# Comparing antibody variants against a Bacillota demethylase

The target is a demethylase from Bacillota, possibly just one domain of it: MSIRKMKIQQGYIVYQIPAEEIVKLREADCFGNLCDSCNQTIEDTYYIPVLNWGMCKKCFDEWKETAIFYKEDTDFEELNIHWIEKWCDRLNISMTNTTFH

The starting antibody Fv, numbered sequentially along each chain: VH: EVQLLESGGGLVQPGGSLRLSCAASGFTFSDFAMSWVRQAPGKGLEWVSSIKANGSFTYYADSVKGRFTISRDNSKNTLYLQMNSLRAEDTAVYYCARNLLTSGISTGSADVWGQGTTVTVSS VL: QAVLTQPASLSASPGASASLTCTLRSGISVGNRMIYWYQQKPGSPPQYLLRYTSDSIKQQGSGVPSRFSGSKDASANAGILLISGLQSEDEADYYCMIWYGNDGVFGGGTKLTVL

A model of the two together, with the target as the first chain:
């Protein structure tokens, strides 16, 4: 499966990274193997550039419900978007764009 | 039990070099990013450098860029800090720290600290 | 201008509560930031207390009593470490920390005195 690039209703970009693709990024030292929110081992990973975190689905769903857009964080989000997309390109990992409901 | 033990501190003249080591035990060293954090006498904490789990990404405070090199040997469970061109303001206790796991550019912040090793830069 | 500002000292009575603030400079919002908190007693290394972004994204350090908690004051652009039921052993230096770009950044620390 490919990585899914999404935009949540509050305006933040999120990458849904399936287990087979996160392994490639972990091997390149880009990601750890624990959810940054709950510290449990994860396979499918939601990378959230504005936080610079990888989360499990449960923690991502909880964050998404309460996320607030802050314009001051736009530069940090863009920095991290550039970083993940550069590494996906370098590793020949494809991604698709979707709109999050 | 998670343990971090620093060594290699000492007295050195300005312009000199030291190599700090940190021996890790009680956890899977290769799963964790690591940091060096220093504290000058009577002062607060200053982050120095961090390294991701496989050593592919390294980060440095502006005050040490070009002079200090962080590295790790996962086969020996050891973190290193090579300090060159030392200055009086580098005088501090240097702590080895295991970072909370994170994804992306940064490495998170420390959840386990060593006891520290003292570096004194004085003529 | 410092990225993080903490008051140099704070005093509170045993049994009371203390709110230790960590203010981010103008141009950096506290809203999405993970704020890390550390305690340091004289002659000892720092110890991790907790990290806090929101009530749904937070973590207590291992063995850290529940009377230590994190929060934020958005109007002040600050992270807050709340210590309730103060005990004499809580007398220590307290540091906040964030990642800012590629840099780890500590506040200057607050010396908490329990009178």
């Amino acid at each position: 499966m490919s990585i899914r690039k999404m935009k949540i209703q509050q305006g933040y970009i999120v990458y849904q990274i399936p287990a087979e693709e996160i392994v490639k990024l972990r091997e390149a030292d880009c990601f750890g193997n624990l959810c940054d929110s709950c510290n449990q081992t994860i396979e499918d990973t939601y990378y959230i550039p504005v936080l610079n975190w990888g989360m499990c689905k449960k923690c991502f769903d909880e964050w998404k419900e309460t996320a607030i857009f802050y314009k001051e964080d736009t530069d940090f989000e863009e920095l991290n978007i550039h970083w993940i997309e550069k590494w996906c390109d370098r590793l020949n990992i494809s991604m698709t764009n979707t709109t999050f409901h | 039990e998670v343990q971090l033990l620093e060594s290699g501190g000492g007295l050195v003249q300005p312009g000199g070099s030291l190599r700090l080591s940190c021996a890790a035990s009680g956890f899977t060293f290769s799963d964790f990013a690591m940091s060096w954090v220093r504290q000058a006498p009577g002062k607060g904490l200053e982050w120095v450098s961090s390294i991701k789990a496989n050593g592919s990404f390294t980060y440095y405070a502006d005050s040490v860029k070009g002079r200090f090199t962080i590295s790790r040997d996962n086969s020996k469970n050891t973190l290193y800090l090579q300090m060159n061109s030392l200055r009086a303001e580098d005088t501090a206790v240097y702590y080895c720290a295991r970072n909370l796991l994170t994804s992306g550019i940064s490495t998170g912040s420390a959840d386990v600290w060593g006891q520290g090793t003292t570096v004194t830069v004085s003529s | 201008q410092a990225v993080l500002t903490q008051p140099a000292s704070l005093s509170a009575s045993p049994g009371a509560s203390a709110s230790l603030t960590c203010t981010l400079r103008s141009g950096i919002s506290v809203g999405n930031r993970m704020i890390y908190w550390y305690q340091q007693k004289p002659g000892s290394p720092p110890q991790y207390l907790l990290r806090y972004t929101s009530d749904s994204i937070k973590q207590q350090g291992s063995g850290v009593p529940s009377r230590f908690s994190g929060s934020k004051d958005a109007s002040a652009n600050a992270g807050i470490l709340l210590i309730s039921g103060l005990q004499s052993e809580d007398e220590a230096d307290y540091y906040c920390m964030i990642w800012y770009g590629n840099d780890g950044v500590f506040g200057g620390g607050t010396k908490l005195t329990v009178l």

All structures and outcomes here are computed predictions, and none has been checked in the lab.

1. What do heavy-chain S103A and light-chain R33Y do to the starting design, our first parent? Prediction: The variant scores below the parent. In CDR-H3, alanine gives up the serine hydroxyl but stays against target F31 and adds W53. The CDR-L1 tyrosine only grazes target D73 and F76. These contacts offer no clear reason for the drop.

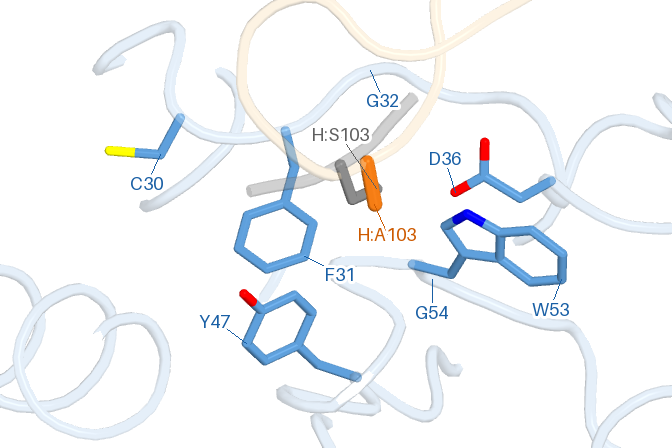
Heavy-chain S103A near target F31 and W53, with the old side chain gray, the new one orange and target residues blue. Each close-up shows one of several predicted models, with close polar atoms joined by dashes; the description keeps to bonds found in a majority of the models.

2. How do heavy-chain L101R and light-chain G31N compare? Prediction: They score about level with the parent, which stays. Like the leucine before it, the arginine merely brushes target D36, forming no salt bridge despite the opposite charges. The asparagine sits more closely against target Y70, with no net gain for the pair.

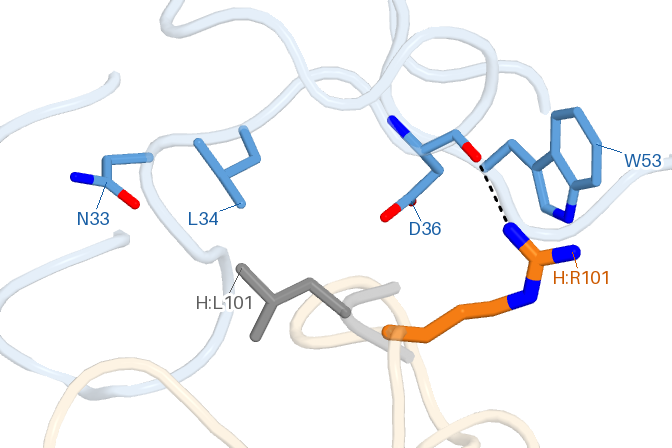
Heavy-chain L101R beside target L34, D36 and W53.

3. What happens with heavy-chain F57Y and light-chain M34F? Prediction: The pair comes out behind. In CDR-H2, F57 rests on target D29, C30 and W87, whereas tyrosine keeps only W87. Light-chain position 34 touches target W53 either way. The added hydroxyl may fit poorly, though either mutation could be responsible.

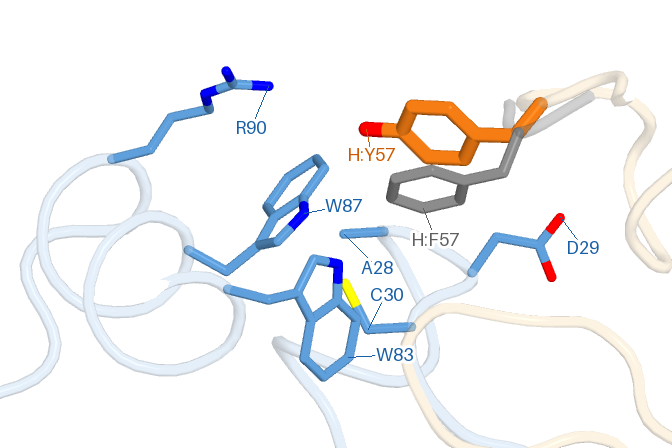
Heavy-chain F57Y with target D29, C30 and W87.

4. What about heavy-chain N54P, S56D and S106H together? Prediction: This variant scores far below the parent. Originally, the backbones of N54 and S56 hydrogen-bond to target D29, and S106 bonds to target N52. The variant cannot be placed reliably, so its contacts are unknown. Plausibly, D29 is a poor partner both for proline, which lacks a backbone NH, and for another negative charge.

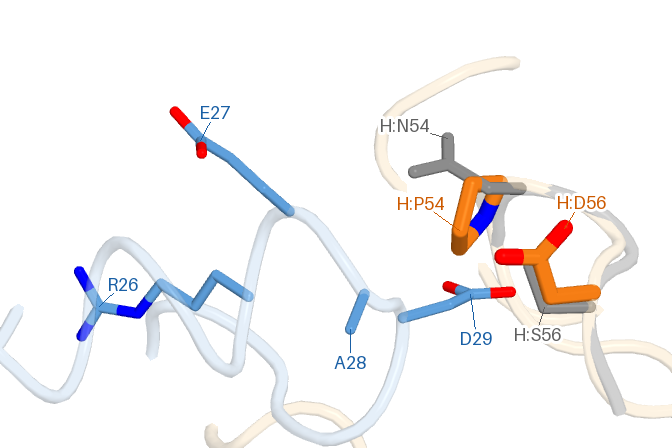
Heavy-chain N54P and S56D, laid onto the parent's pose near target R26, E27 and D29.

5. How does CDR-L1 respond to light-chain G27S and S29E? Prediction: The variant falls behind the parent. Position 27 makes no lasting contact before or after. S29 lies against target E72, and glutamate loses that contact, perhaps because the two acids repel.

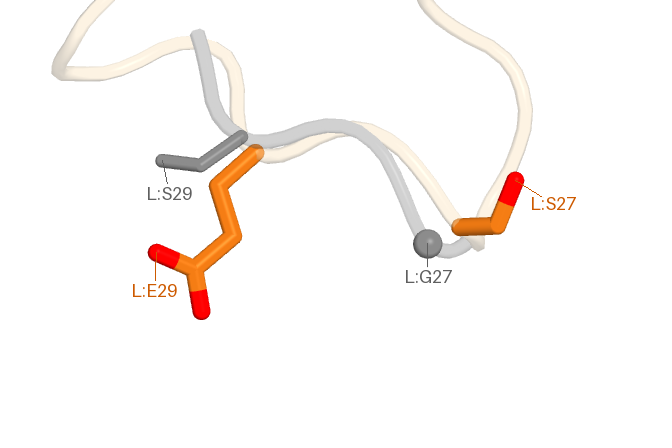
Light-chain G27S and S29E, with the parent laid onto the variant's pose.

6. Where do light-chain G31M and I57D land? Prediction: They score below the parent. Methionine settles against target Y70, which glycine only skimmed. In CDR-L2, I57 covers a hydrophobic patch of target W53, M55 and W63. Aspartate keeps W53 and hydrogen-bonds to target S37, but leaves M55 and W63. Putting a charge at this greasy patch is a likely cost.

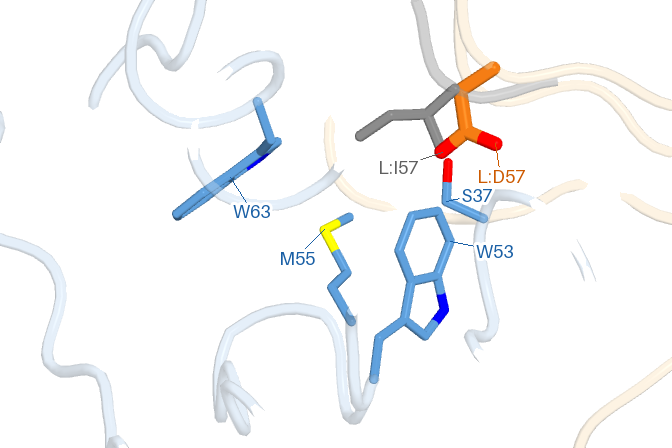
Light-chain I57D among target S37, W53, M55 and W63.

7. What follows from light-chain R51A and I57L? Prediction: The result is roughly a tie, and the parent is kept. Alanine loses the framework arginine's hydrogen bond to the backbone of target D36. Leucine remains on the hydrophobic patch, holding target W53 and M55 while trading W63 for L51. The lost bond may be dispensable, or offset by a new one from the light-chain N32 backbone to target D73.

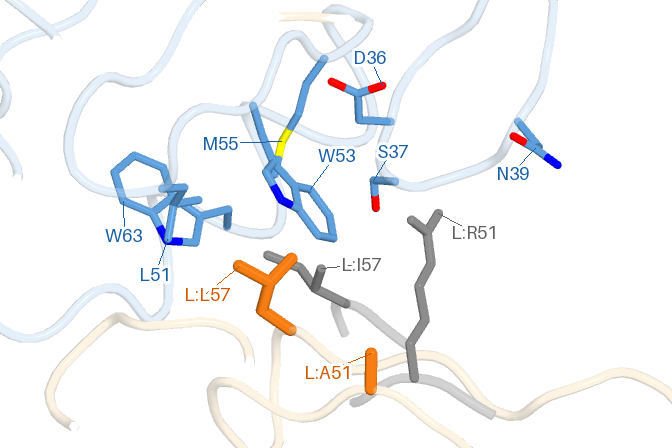
Light-chain R51A and I57L near target D36, L51, W53, M55 and W63.

8. How do heavy-chain I105Q and light-chain I57M fare? Prediction: They come out ahead, and this variant becomes the parent. Glutamine keeps the backbone bond to target N52 and the contact with W83, and exchanges packing on L79 for a hydrogen bond to N80. Flexible methionine spans target L51 as well as W53, M55 and W63. Light-chain Q59 also gains a bond to target N39. Both mutations look chemically suitable, but their contributions cannot be separated.

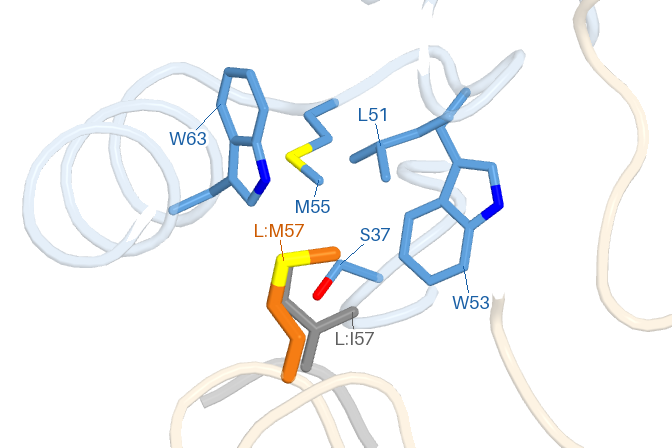
Light-chain I57M with target L51, W53, M55 and W63.

9. What is the effect of heavy-chain T102Y and light-chain N32H? Prediction: The variant scores below the parent. Tyrosine reaches target D29, F31 and G32 but loses threonine's backbone bond to D36. Histidine still bonds to target D73, while swapping Y12 for the V50 backbone. Heavy-chain S103 and light-chain Q59 lose their bonds to target G32 and N39, respectively, so the new contacts may not repay the displaced ones.

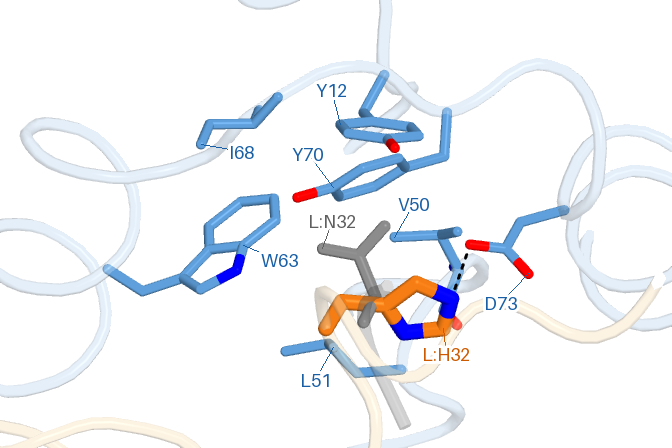
Light-chain N32H beside target Y12, V50, L51 and D73.

10. How does CDR-H3 take heavy-chain L100F, L101V and G104M? Prediction: The trio comes out behind. Position 100 stays marginal, and valine loses leucine's packing against target D36 and W53. Methionine touches target F31, Y47, N52 and W83, but glycine's backbone bond to C30 disappears, as do the bonds from heavy-chain Q105 to target N52 and N80. A side chain at 104 may push the loop out of place.

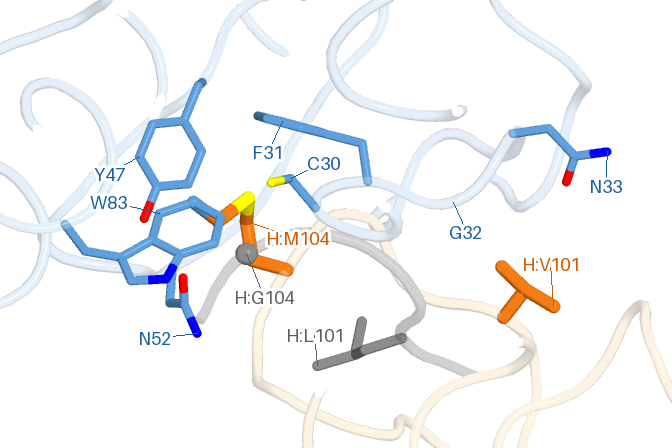
Heavy-chain G104M and L101V near target C30, F31, N33, N52 and W83.

11. What comes of heavy-chain F57P and S103R? Prediction: They finish far behind the parent. There, F57 lies on target D29, C30 and W87, while S103 touches target F31 and bonds to the G32 backbone. The variant has no trustworthy placement. Losing the aromatic ring, constraining CDR-H2 and crowding a small site with arginine are all possible causes.

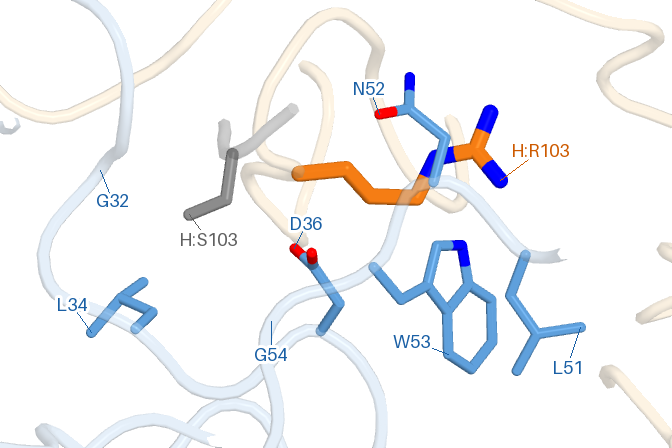
Heavy-chain S103R with target G32, L34, D36 and W53.

12. And heavy-chain L101K with Q105R? Prediction: This pair scores below the parent. Lysine contacts target L34 in place of D36 and W53. Arginine retains target N80 and W83 but loses the backbone bond to N52. Heavy-chain G55 and S56 also stop bonding to target D29, suggesting a disturbance that extends beyond CDR-H3.

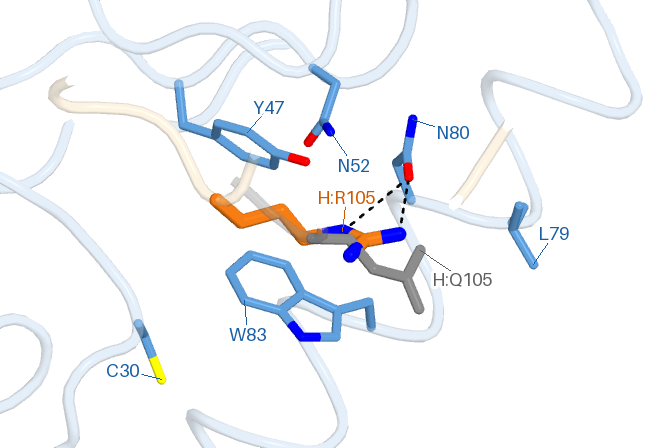
Heavy-chain Q105R near target N52, N80 and W83.

13. How do heavy-chain N54I and S106P compare? Prediction: They come out about even, so the parent stays. Isoleucine preserves the backbone bond and packing with target D29, suggesting that position 54 does not need an amide side chain. Proline drops serine's bond to target N52. New contacts, including a salt bridge from light-chain R33 to target D73, may compensate.

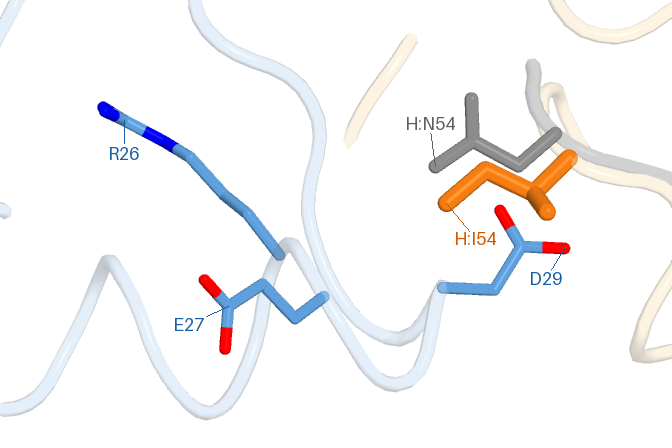
Heavy-chain N54I beside target R26, E27 and D29.

14. What do heavy-chain F32Y and light-chain W99Q do? Prediction: The variant scores above the parent and replaces it. In CDR-H1, tyrosine rests on target L34 as phenylalanine did. In CDR-L3, a tryptophan with no consistent contact gives way to a glutamine that hydrogen-bonds to target N52. That polar pairing is a plausible source of the gain, although neither mutation is tried alone.

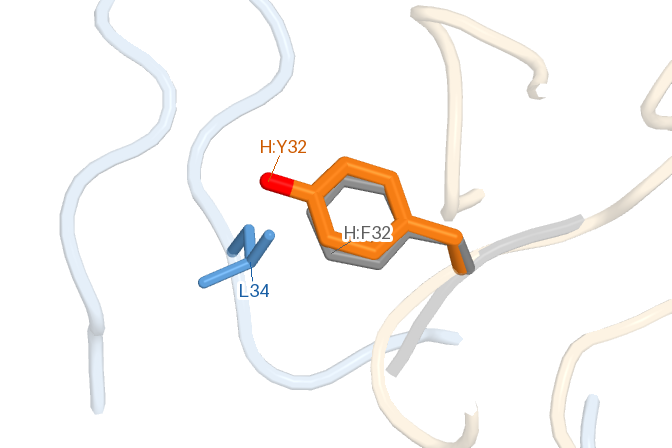
Heavy-chain F32Y next to target L34.

15. Where do heavy-chain A53R and N54L land alongside light-chain T53F? Prediction: They come out ahead, and all are carried forward. Alanine hardly reaches target D29, whereas arginine forms a salt bridge with it, bonds to the target R26 and F31 backbones and lies against G32. Leucine keeps the target D29 contacts but gives up asparagine's bond to R26. Phenylalanine meets target L51 and W63, where threonine made no stable contact. Better charge matching and wider hydrophobic coverage may both contribute.

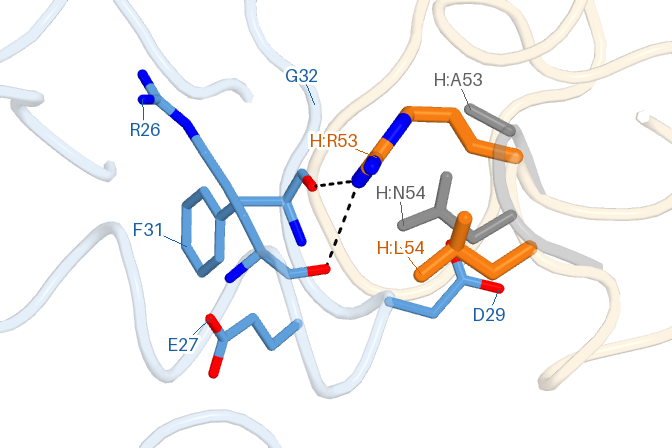
Heavy-chain A53R and N54L with target R26, D29, F31 and G32.

16. What happens with heavy-chain K52H and G104Y plus light-chain N32Y? Prediction: The variant scores far below the parent. Both heavy-chain positions lose their bonds to the target C30 backbone, and Y104 only brushes target N52 and W83. The light-chain tyrosine keeps target Y70 but forfeits the bonds to Y12 and D73. The heavy-chain R53 salt bridge goes too. Bulky rings seem to disrupt these closely fitted polar sites.

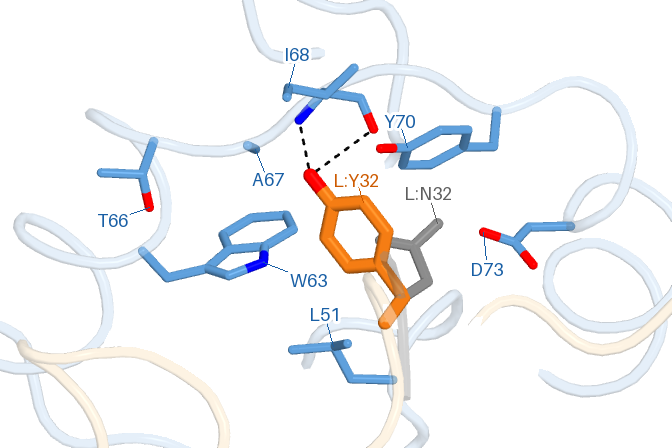
Light-chain N32Y among target L51, W63, Y70 and D73.

17. How do heavy-chain L54I and Q105R fare with light-chain M57I? Prediction: The outcome is essentially unchanged, and the parent is retained. I54 keeps target D29 and adds E27. R105 preserves glutamine's contacts with target N52, N80 and W83 and adds L79. Light-chain I57 touches target W53 and W63, as methionine does in the parent. Arginine thus appears tolerable at 105 here, which cautions against blaming it alone for trial 12.

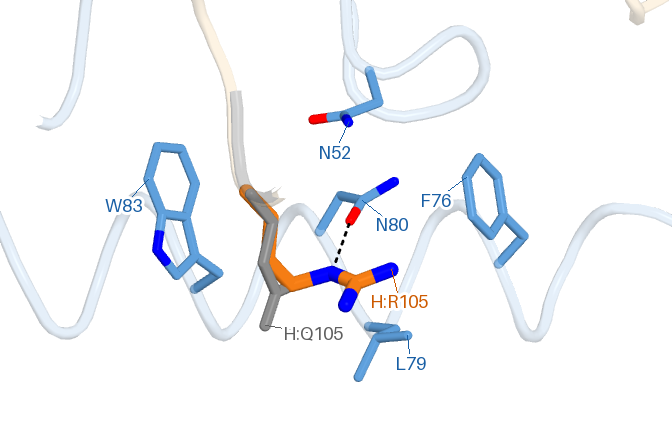
Heavy-chain Q105R with target N52, L79, N80 and W83.

The best design comes from trial 15 and scores far above the start, with a confidently predicted interface. It carries heavy-chain F32Y, A53R, N54L and I105Q, and light-chain T53F, I57M and W99Q.

Its sequence: VH: EVQLLESGGGLVQPGGSLRLSCAASGFTFSDYAMSWVRQAPGKGLEWVSSIKRLGSFTYYADSVKGRFTISRDNSKNTLYLQMNSLRAEDTAVYYCARNLLTSGQSTGSADVWGQGTTVTVSS VL: QAVLTQPASLSASPGASASLTCTLRSGISVGNRMIYWYQQKPGSPPQYLLRYFSDSMKQQGSGVPSRFSGSKDASANAGILLISGLQSEDEADYYCMIQYGNDGVFGGGTKLTVL

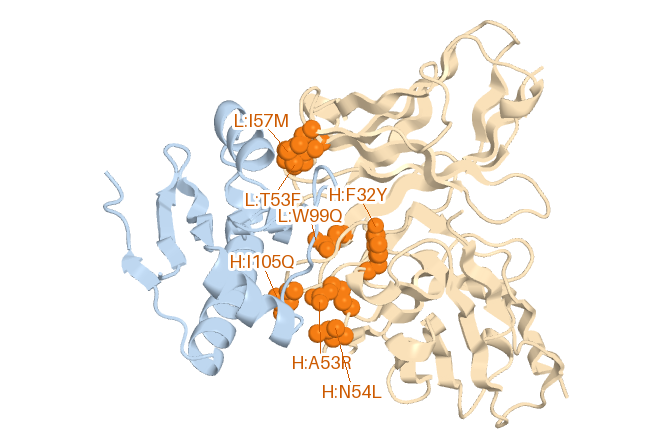
The final complex, with the target pale blue, the binder pale orange and side chains that differ from the start as orange spheres.

So what does this target want from a binder? Around target D29 and C30, the predictions favor hydrogen-bond donors and positive charge: heavy-chain K52 and R53, the backbone from 53 to 56, and F57 reaching across to target W87. Heavy-chain 54 accepts asparagine, leucine or isoleucine. In CDR-H3, they favor small residues at 102 to 104, especially G104, then a long polar side chain at 105 that bonds to target N80 while lying on W83.

On the light chain, the predictions favor hydrophobic residues at 34, 53 and 57 over target L51, W53 and W63. Amides suit the polar sites nearby, with light-chain N32 meeting target Y12 and D73, and light-chain Q99 meeting target N52.

The predictions disfavor acids beside target D29, E72 or the hydrophobic patch, proline at heavy-chain 54 or 57, and bulk at heavy-chain 102 to 104 or light-chain 32. Because the mutations are always tried in groups, each of these preferences remains an inference.